Client: Which surface of the target does this minibinder cover?

Consultant: It covers an exposed strand and the neighbouring helices of a cyclin-dependent kinase inhibitor 3 family protein from an unclassified Cellvibrio. All structures and binding effects here are computed, not measured.

Client: The target sequence is: MSARTSLTHPLIINPISVSAGELGLTFCPGKKQPNAMTGSWDRDITLDIATIKSWGADAIISLLEDFEHEELQVPELPAVYQREFKTWYNLPIQDKNAPNQNWLENWLAIRGLIHTQLNNGEKIMIHCKGGFGRTGTVAAMILMDFGYSVTDAIIECRKARELSVETLAQEQFLMDYSQLRKSHARR

The 66-residue starting binder is: MIVFTSPDGKLLIILIDERNGRIRAIVIVGNISVSIIIDKEDFEKMKKMSDDERFKYFEELVKEYR

A model of the two together, with the target as the first chain:
Amino acid sequence: MSARTSLTHPLIINPISVSAGELGLTFCPGKKQPNAMTGSWDRDITLDIATIKSWGADAIISLLEDFEHEELQVPELPAVYQREFKTWYNLPIQDKNAPNQNWLENWLAIRGLIHTQLNNGEKIMIHCKGGFGRTGTVAAMILMDFGYSVTDAIIECRKARELSVETLAQEQFLMDYSQLRKSHARR
Amino acid sequence: MIVFTSPDGKLLIILIDERNGRIRAIVIVGNISVSIIIDKEDFEKMKKMSDDERFKYFEELVKEYR
Repeated sequence: MSARTSLTHPLIINPISVSAGELGLTFCPGKKQPNAMTGSWDRDITLDIATIKSWGADAIISLLEDFEHEELQVPELPAVYQREFKTWYNLPIQDKNAPNQNWLENWLAIRGLIHTQLNNGEKIMIHCKGGFGRTGTVAAMILMDFGYSVTDAIIECRKARELSVETLAQEQFLMDYSQLRKSHARR
Repeated sequence: MIVFTSPDGKLLIILIDERNGRIRAIVIVGNISVSIIIDKEDFEKMKKMSDDERFKYFEELVKEYR
């Protein structure tokens, strides 16, 4: 009947080596989710941030929409990210959804920053609410940018964090992303 | 505070001298954003540039470690 805490269940960051750097997949640090008794979370944001820093994160990719910070009782999380890490990517995606076309266009304009950090040996943590669907989708996109096939990218994300890429819409988005790269490849 | 854009107008870059000694670059593209800590030395150089020079400098800065 007790909630799971940052002490009883320390934050686990699931790493994937990419180029010279690493991606880390996890759920929302500090979240509180009073769900069914076996599924509740009552986390400590200070302890979770310390774990992320101990892992060595240089950057955070947050996929939460603004309202989710209130829903998960982490309204301070954006300010904490700005204070504690060199880089914070605020890339909101609707829960249980693939990125939309507008998001994709904006992503294409900034993904080079992420690529540079990974090529320089930096560590980037990616999270959404649960760390599965949206997190797995964006992690797979990054892997594909580094030469993984869509199939291998999804397999690698699921090896790192089981249940990554949750929906058929997310899988289809990743297949479409693969075709976009082939049609816009530069020589 | 310095505000400039990429040549194609897609990126809005805001450089903020936070009074605590940190310089923050905020890159805005539609509804997404990136917050990046940069060195004061780079900020001081960019203050003296045109917008086109600033963007080229900023682009190279984020490609390299200092």

How do they meet?

Consultant: Binder strand 4 pairs with the target through backbone hydrogen bonds, from S33, S35 and I37 to target N90, W88 and K86, respectively. Binder I32, V34 and V62 rest on a hydrophobic patch that includes target Y89, L91, I110 and L113. Binder V29 meets target N106, while R22 and R24 reach the target backbone at R83 and Q82. This is the initial working design.

Client: What does R22W do in its binder loop?

Consultant: It is predicted to weaken binding greatly, so R22 stays. Arginine hydrogen-bonds to the backbone of target R83, whereas tryptophan finds no lasting contact. A flexible hydrogen-bond donor probably suits this helix end better than a rigid ring.

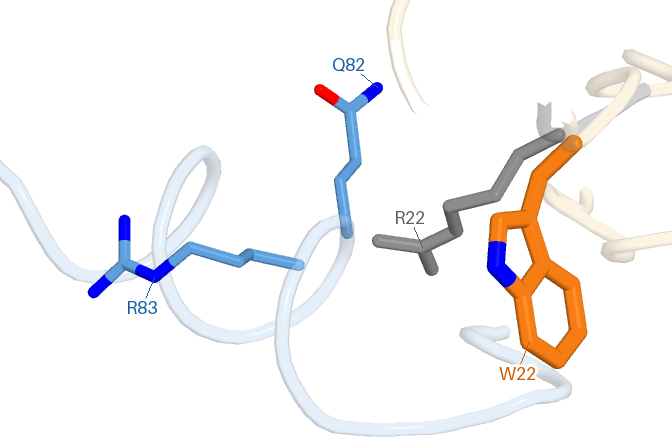
R22W is shown near target Q82 and R83, with the old side chain gray, the new one orange and target residues blue. Each close-up shows one of several predicted models, with close polar atoms joined by dashes; the text follows the consensus of the predictions, so the two can differ.

Client: And Y65P, in the binder's tail?

Consultant: Computed binding goes up, and this variant becomes the working design. Tyrosine only grazes target K86, Q117, N120 and E122, while proline settles against N120. Proline restricts the backbone, which may steady the tail.

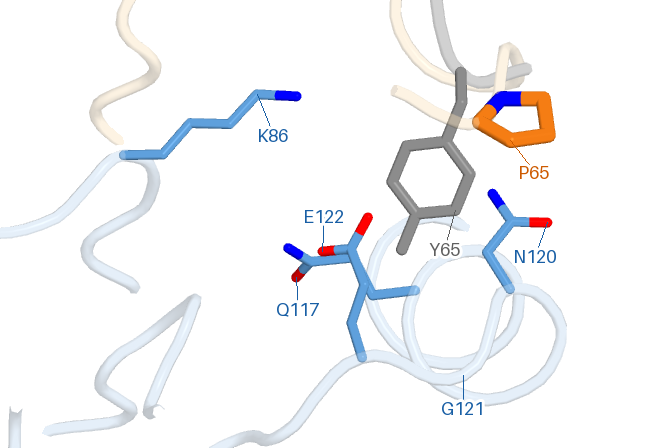
Y65P is shown with target K86, Q117, N120 and E122.

Client: What about V29Y, on binder strand 3?

Consultant: It ranks far lower and is dropped. Valine sits against target N106, A109 and I110, with a backbone hydrogen bond to N106; tyrosine keeps only the N106 packing. Binder V34 also loses target L113, and P65 loses target N120. The ring seems too bulky, disturbing the fit well beyond its own site.

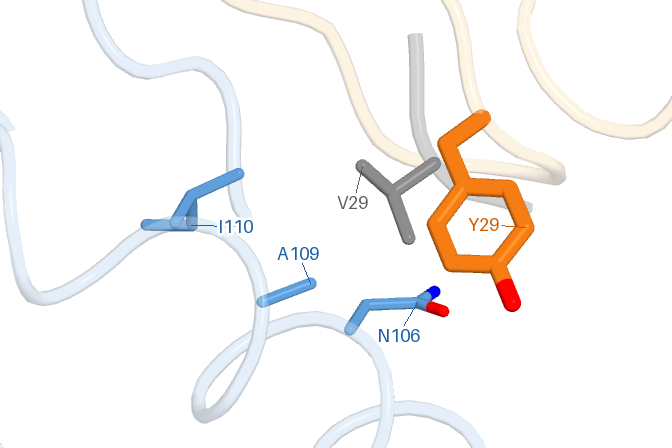
V29Y appears beside target N106, A109 and I110.

Client: How does S35T fare on binder strand 4?

Consultant: Computed binding goes down, so serine stays. Both residues pair with the backbone of target W88 and lie against that residue, so the contacts do not explain the cost of the added methyl group.

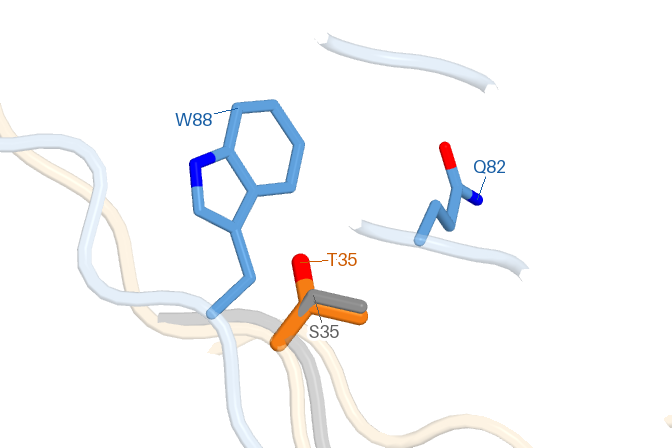
S35T is shown with target Q82 and W88.

Client: What happens with R24Q+N31V, in binder strand 3 and the following loop?

Consultant: The variant ranks about level and is not adopted. Q24 still touches target Q82 but loses the bond to its backbone, and V31 bonds to target N106 through its own backbone. Binder R22, V29 and I37 lose hydrogen bonds, while I36 gains packing with target T87, and F58 and E59 with target L113. These changes may offset each other.

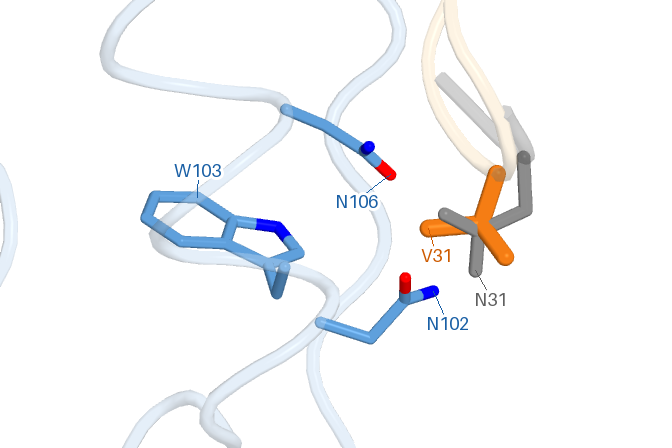
N31V appears with target N102, W103 and N106.

Client: And L11M, in a binder loop?

Consultant: Predicted binding is essentially unchanged, and L11 stays. Leucine rests on target A109, which methionine only brushes. A looser hydrophobic contact appears tolerable here.

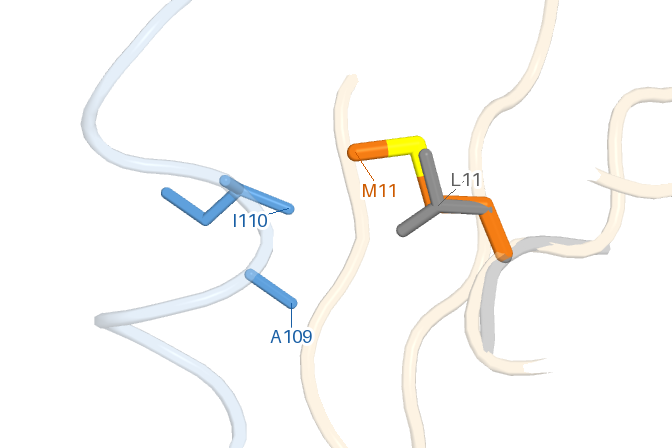
L11M is shown near target A109 and I110.

Client: What about I32L+E64Q, in binder strand 4 and the tail?

Consultant: The pair is predicted to strengthen binding and joins the working design. L32 keeps target L91 and N106 but trades I110 for W103, and binder V29 loses its hydrogen bond to target N106. Binder position 64 only skims target N120 either way. Leucine branches farther from the backbone and may fit this patch better, but neither substitution is tested alone.

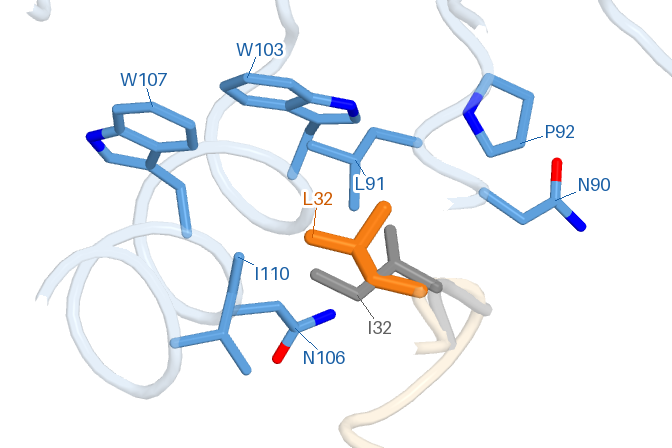
I32L appears among target L91, W103, N106 and I110.

Client: What does L11K do?

Consultant: It is inferior by the score, so leucine remains. Lysine gives up the contact with target A109. Binder V29 loses A109 too, and I37 separates from target K86, although L32 and V34 gain some packing. Since methionine is tolerated, the likely problem is a charge beside a nonpolar surface.

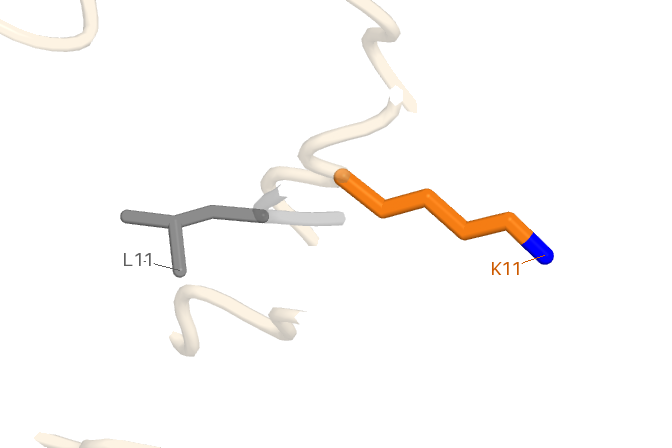
L11K is shown with the old binder laid onto the new pose.

Client: How about R24F+I37K, on binder strands 3 and 4?

Consultant: Computed binding holds about steady, and neither is kept. F24 lies against target Q82 without arginine's hydrogen bond. K37 retains the contacts with target K86, adds packing with R83 and F85, and bonds to the R83 backbone as binder R22 lets go of it. One donor may be standing in for another.

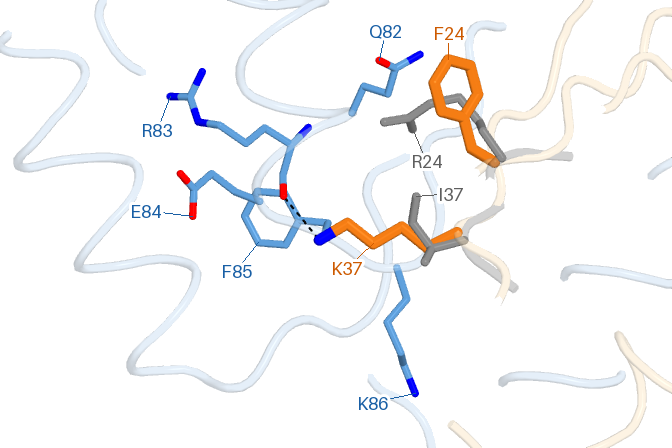
R24F+I37K appears with target Q82, R83, F85 and K86.

Client: And I37K with a binder loop substitution, as N20E+I37K?

Consultant: It ranks about the same, leaving the working design unchanged. Neither residue at binder position 20 holds a target contact. K37 again reaches target F85 and the R83 backbone. Binder R66 gains a salt bridge to target D58, but R22 comes near the like charge of target R83, perhaps cancelling the benefit.

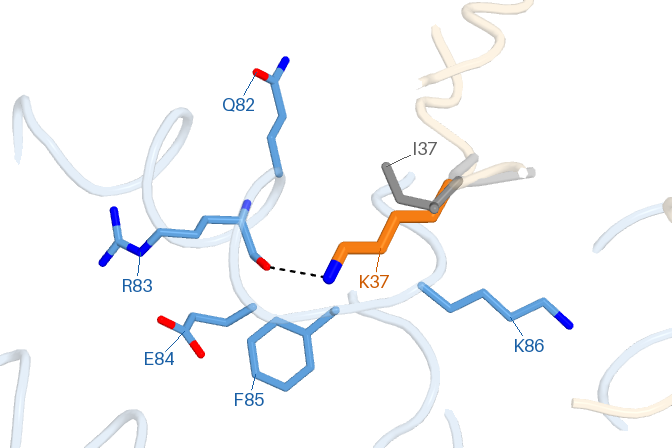
I37K is shown beside target R83, F85 and K86.

Client: What about S33T, on binder strand 4?

Consultant: The score hardly moves, and S33 stays. Both residues make the backbone hydrogen bond with target N90, so there seems to be room for a methyl group here.

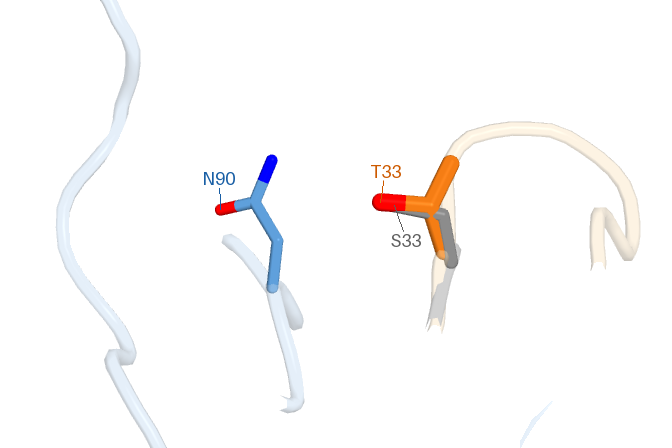
S33T appears next to target N90.

Client: How does K10F+S33L fare, in a binder loop and strand 4?

Consultant: Computed binding falls sharply, and the pair is discarded. F10 reaches target A109, where lysine has no stable contact, and L33 keeps its backbone pairing while adding packing with target W88 and N90. However, binder V29 loses target A109, and I37 loses its packing with target K86. The larger side chains may displace existing contacts, though their effects cannot be separated.

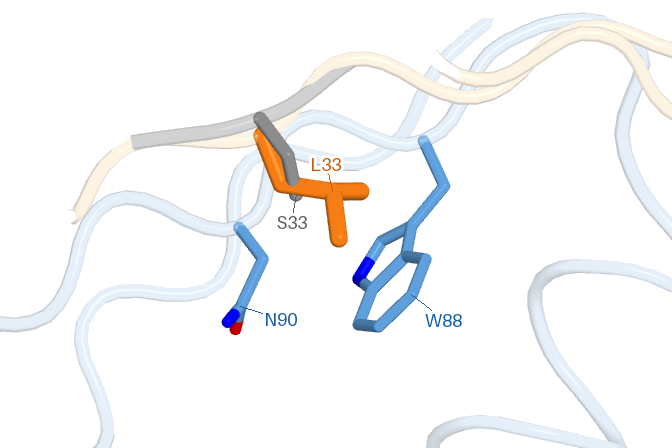
S33L is shown with target W88 and N90.

Client: What happens with the binder loop pair E18Q+R22W?

Consultant: It ranks lower and is set aside. Binder position 18 has no persistent contact either way, while W22 forfeits arginine's bonds to the backbones of target Q82 and R83. Binder I37 also loses target K86, despite new packing elsewhere. The direction agrees with R22W alone.

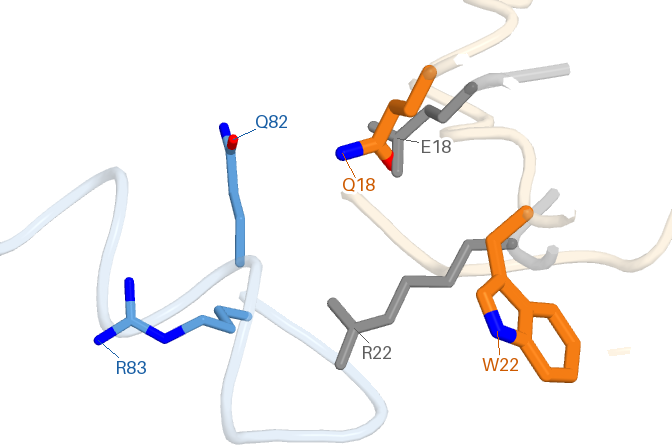
E18Q+R22W appears with target Q82 and R83.

Client: And R24F by itself?

Consultant: Predicted binding stays much the same, so R24 remains. Phenylalanine preserves the packing with target Q82 but not the hydrogen bond. Binder S35 gains a bond to target Q82, and R66 to target E122. As with glutamine here, retained packing and adjustments elsewhere may suffice.

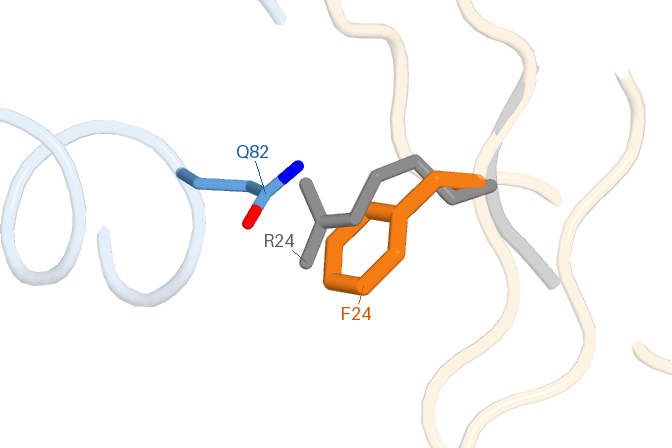
R24F is shown against target Q82.

Client: What about K63Q+R66Q, in binder helix 2 and the tail?

Consultant: This variant roughly ties with the working design and is not kept. K63 makes a backbone hydrogen bond to target N120, whereas Q63 just grazes target T116. Binder position 66 moves from target K86 to N119. This end apparently accommodates different arrangements.

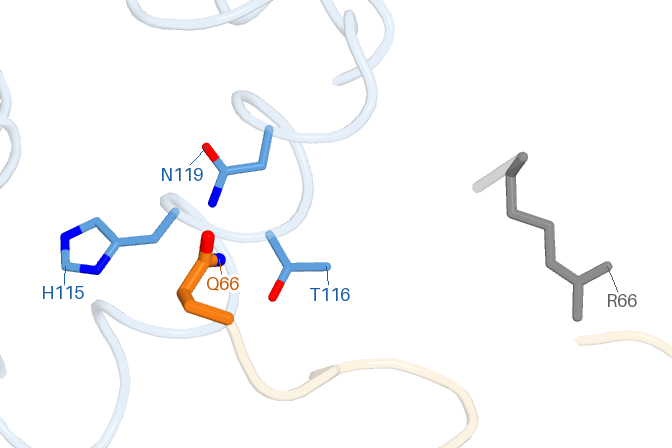
R66Q appears near target H115, T116 and N119, with the old binder laid onto the new pose.

Client: How about R22G+V34S, in a binder loop and strand 4?

Consultant: The pair is predicted to weaken binding and is dropped. Glycine loses the bonds to target Q82 and R83, and binder R24 loses its Q82 bond too. S34 keeps target Y89 but not L113, which binder V27 now touches. Either the lost hydrogen bonds or the smaller, polar side chain on the hydrophobic patch could be responsible.

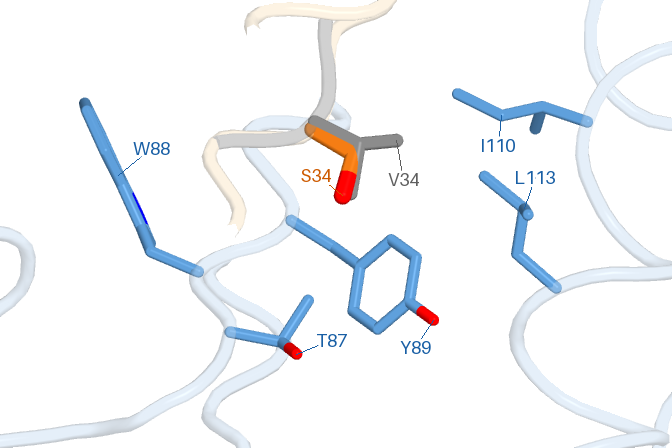
V34S is shown with target Y89, I110 and L113.

Client: What does I37K do alone?

Consultant: Computed binding is about unchanged, so I37 stays. Lysine keeps the contacts with target K86, adding F85 packing and a bond to the R83 backbone. Binder R24 shifts its bond from the backbone of target Q82 to the side chain. The cost of ordering a flexible lysine may absorb any gain.

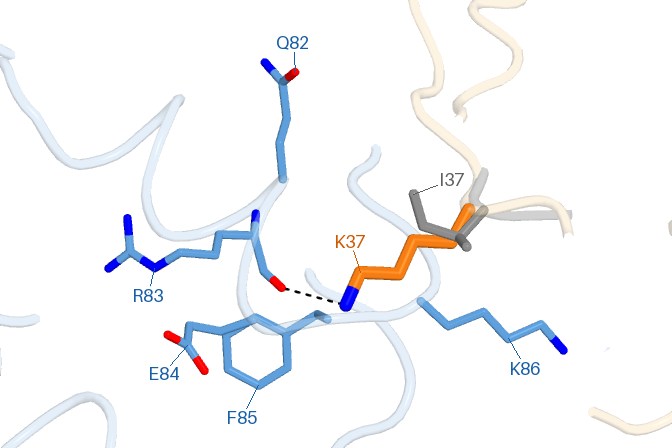
I37K appears with target Q82, R83, F85 and K86.

Client: And L11F+L32V, in a binder loop and strand 4?

Consultant: It is inferior by the score, and both leucines stay. F11 still rests on target A109. V32 keeps target L91 and N106 but loses W103, while binder V29 and N31 gain hydrogen bonds to N106. Valine may be too short, although a cost from F11 cannot be excluded.

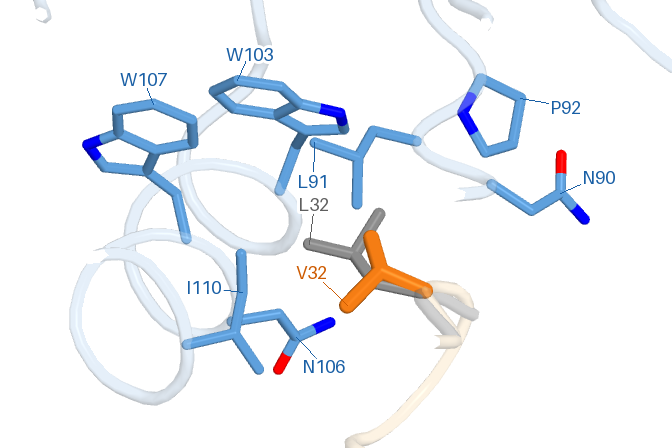
L32V is shown among target L91, W103 and N106.

Client: Which design ranks highest overall?

Consultant: The working design carrying I32L+E64Q+Y65P, which is predicted to bind more strongly than the start and has a confidently modelled interface. Its sequence is: MIVFTSPDGKLLIILIDERNGRIRAIVIVGNLSVSIIIDKEDFEKMKKMSDDERFKYFEELVKQPR

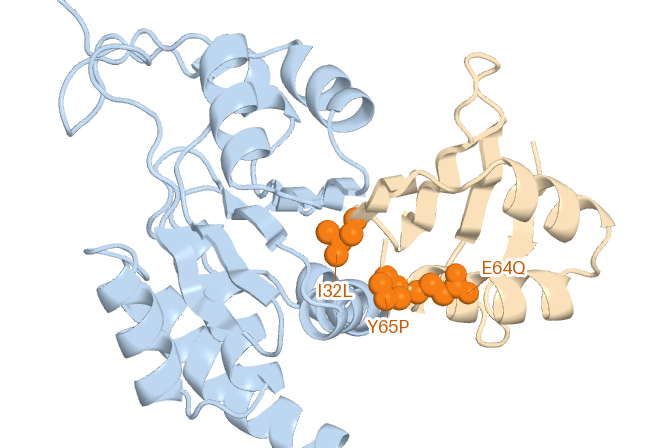
The whole final complex shows the target in pale blue and the binder in pale orange, with side chains that differ from the start as orange spheres.

Client: What does this target want from a binder?

Consultant: The predictions favor a strand paired with target K86, W88 and N90, with serine at binder position 35 and serine or threonine at 33. Beside it, they favor moderately sized hydrophobic side chains: binder L32 toward target L91 and W103, V34 on target Y89 and L113, and V29 and L11 near target A109. At the edges, they favor binder R22 by the backbone of target Q82 and R83, and P65 against target N120. Binder positions 24 and 37 are more permissive.

They disfavor tryptophan at binder position 22, tyrosine at 29, lysine at 11 and threonine at 35. Paired substitutions also suggest caution about shrinking 32 or 34, or adding bulk at 10 and 33. Extra contacts alone do not ensure stronger computed binding.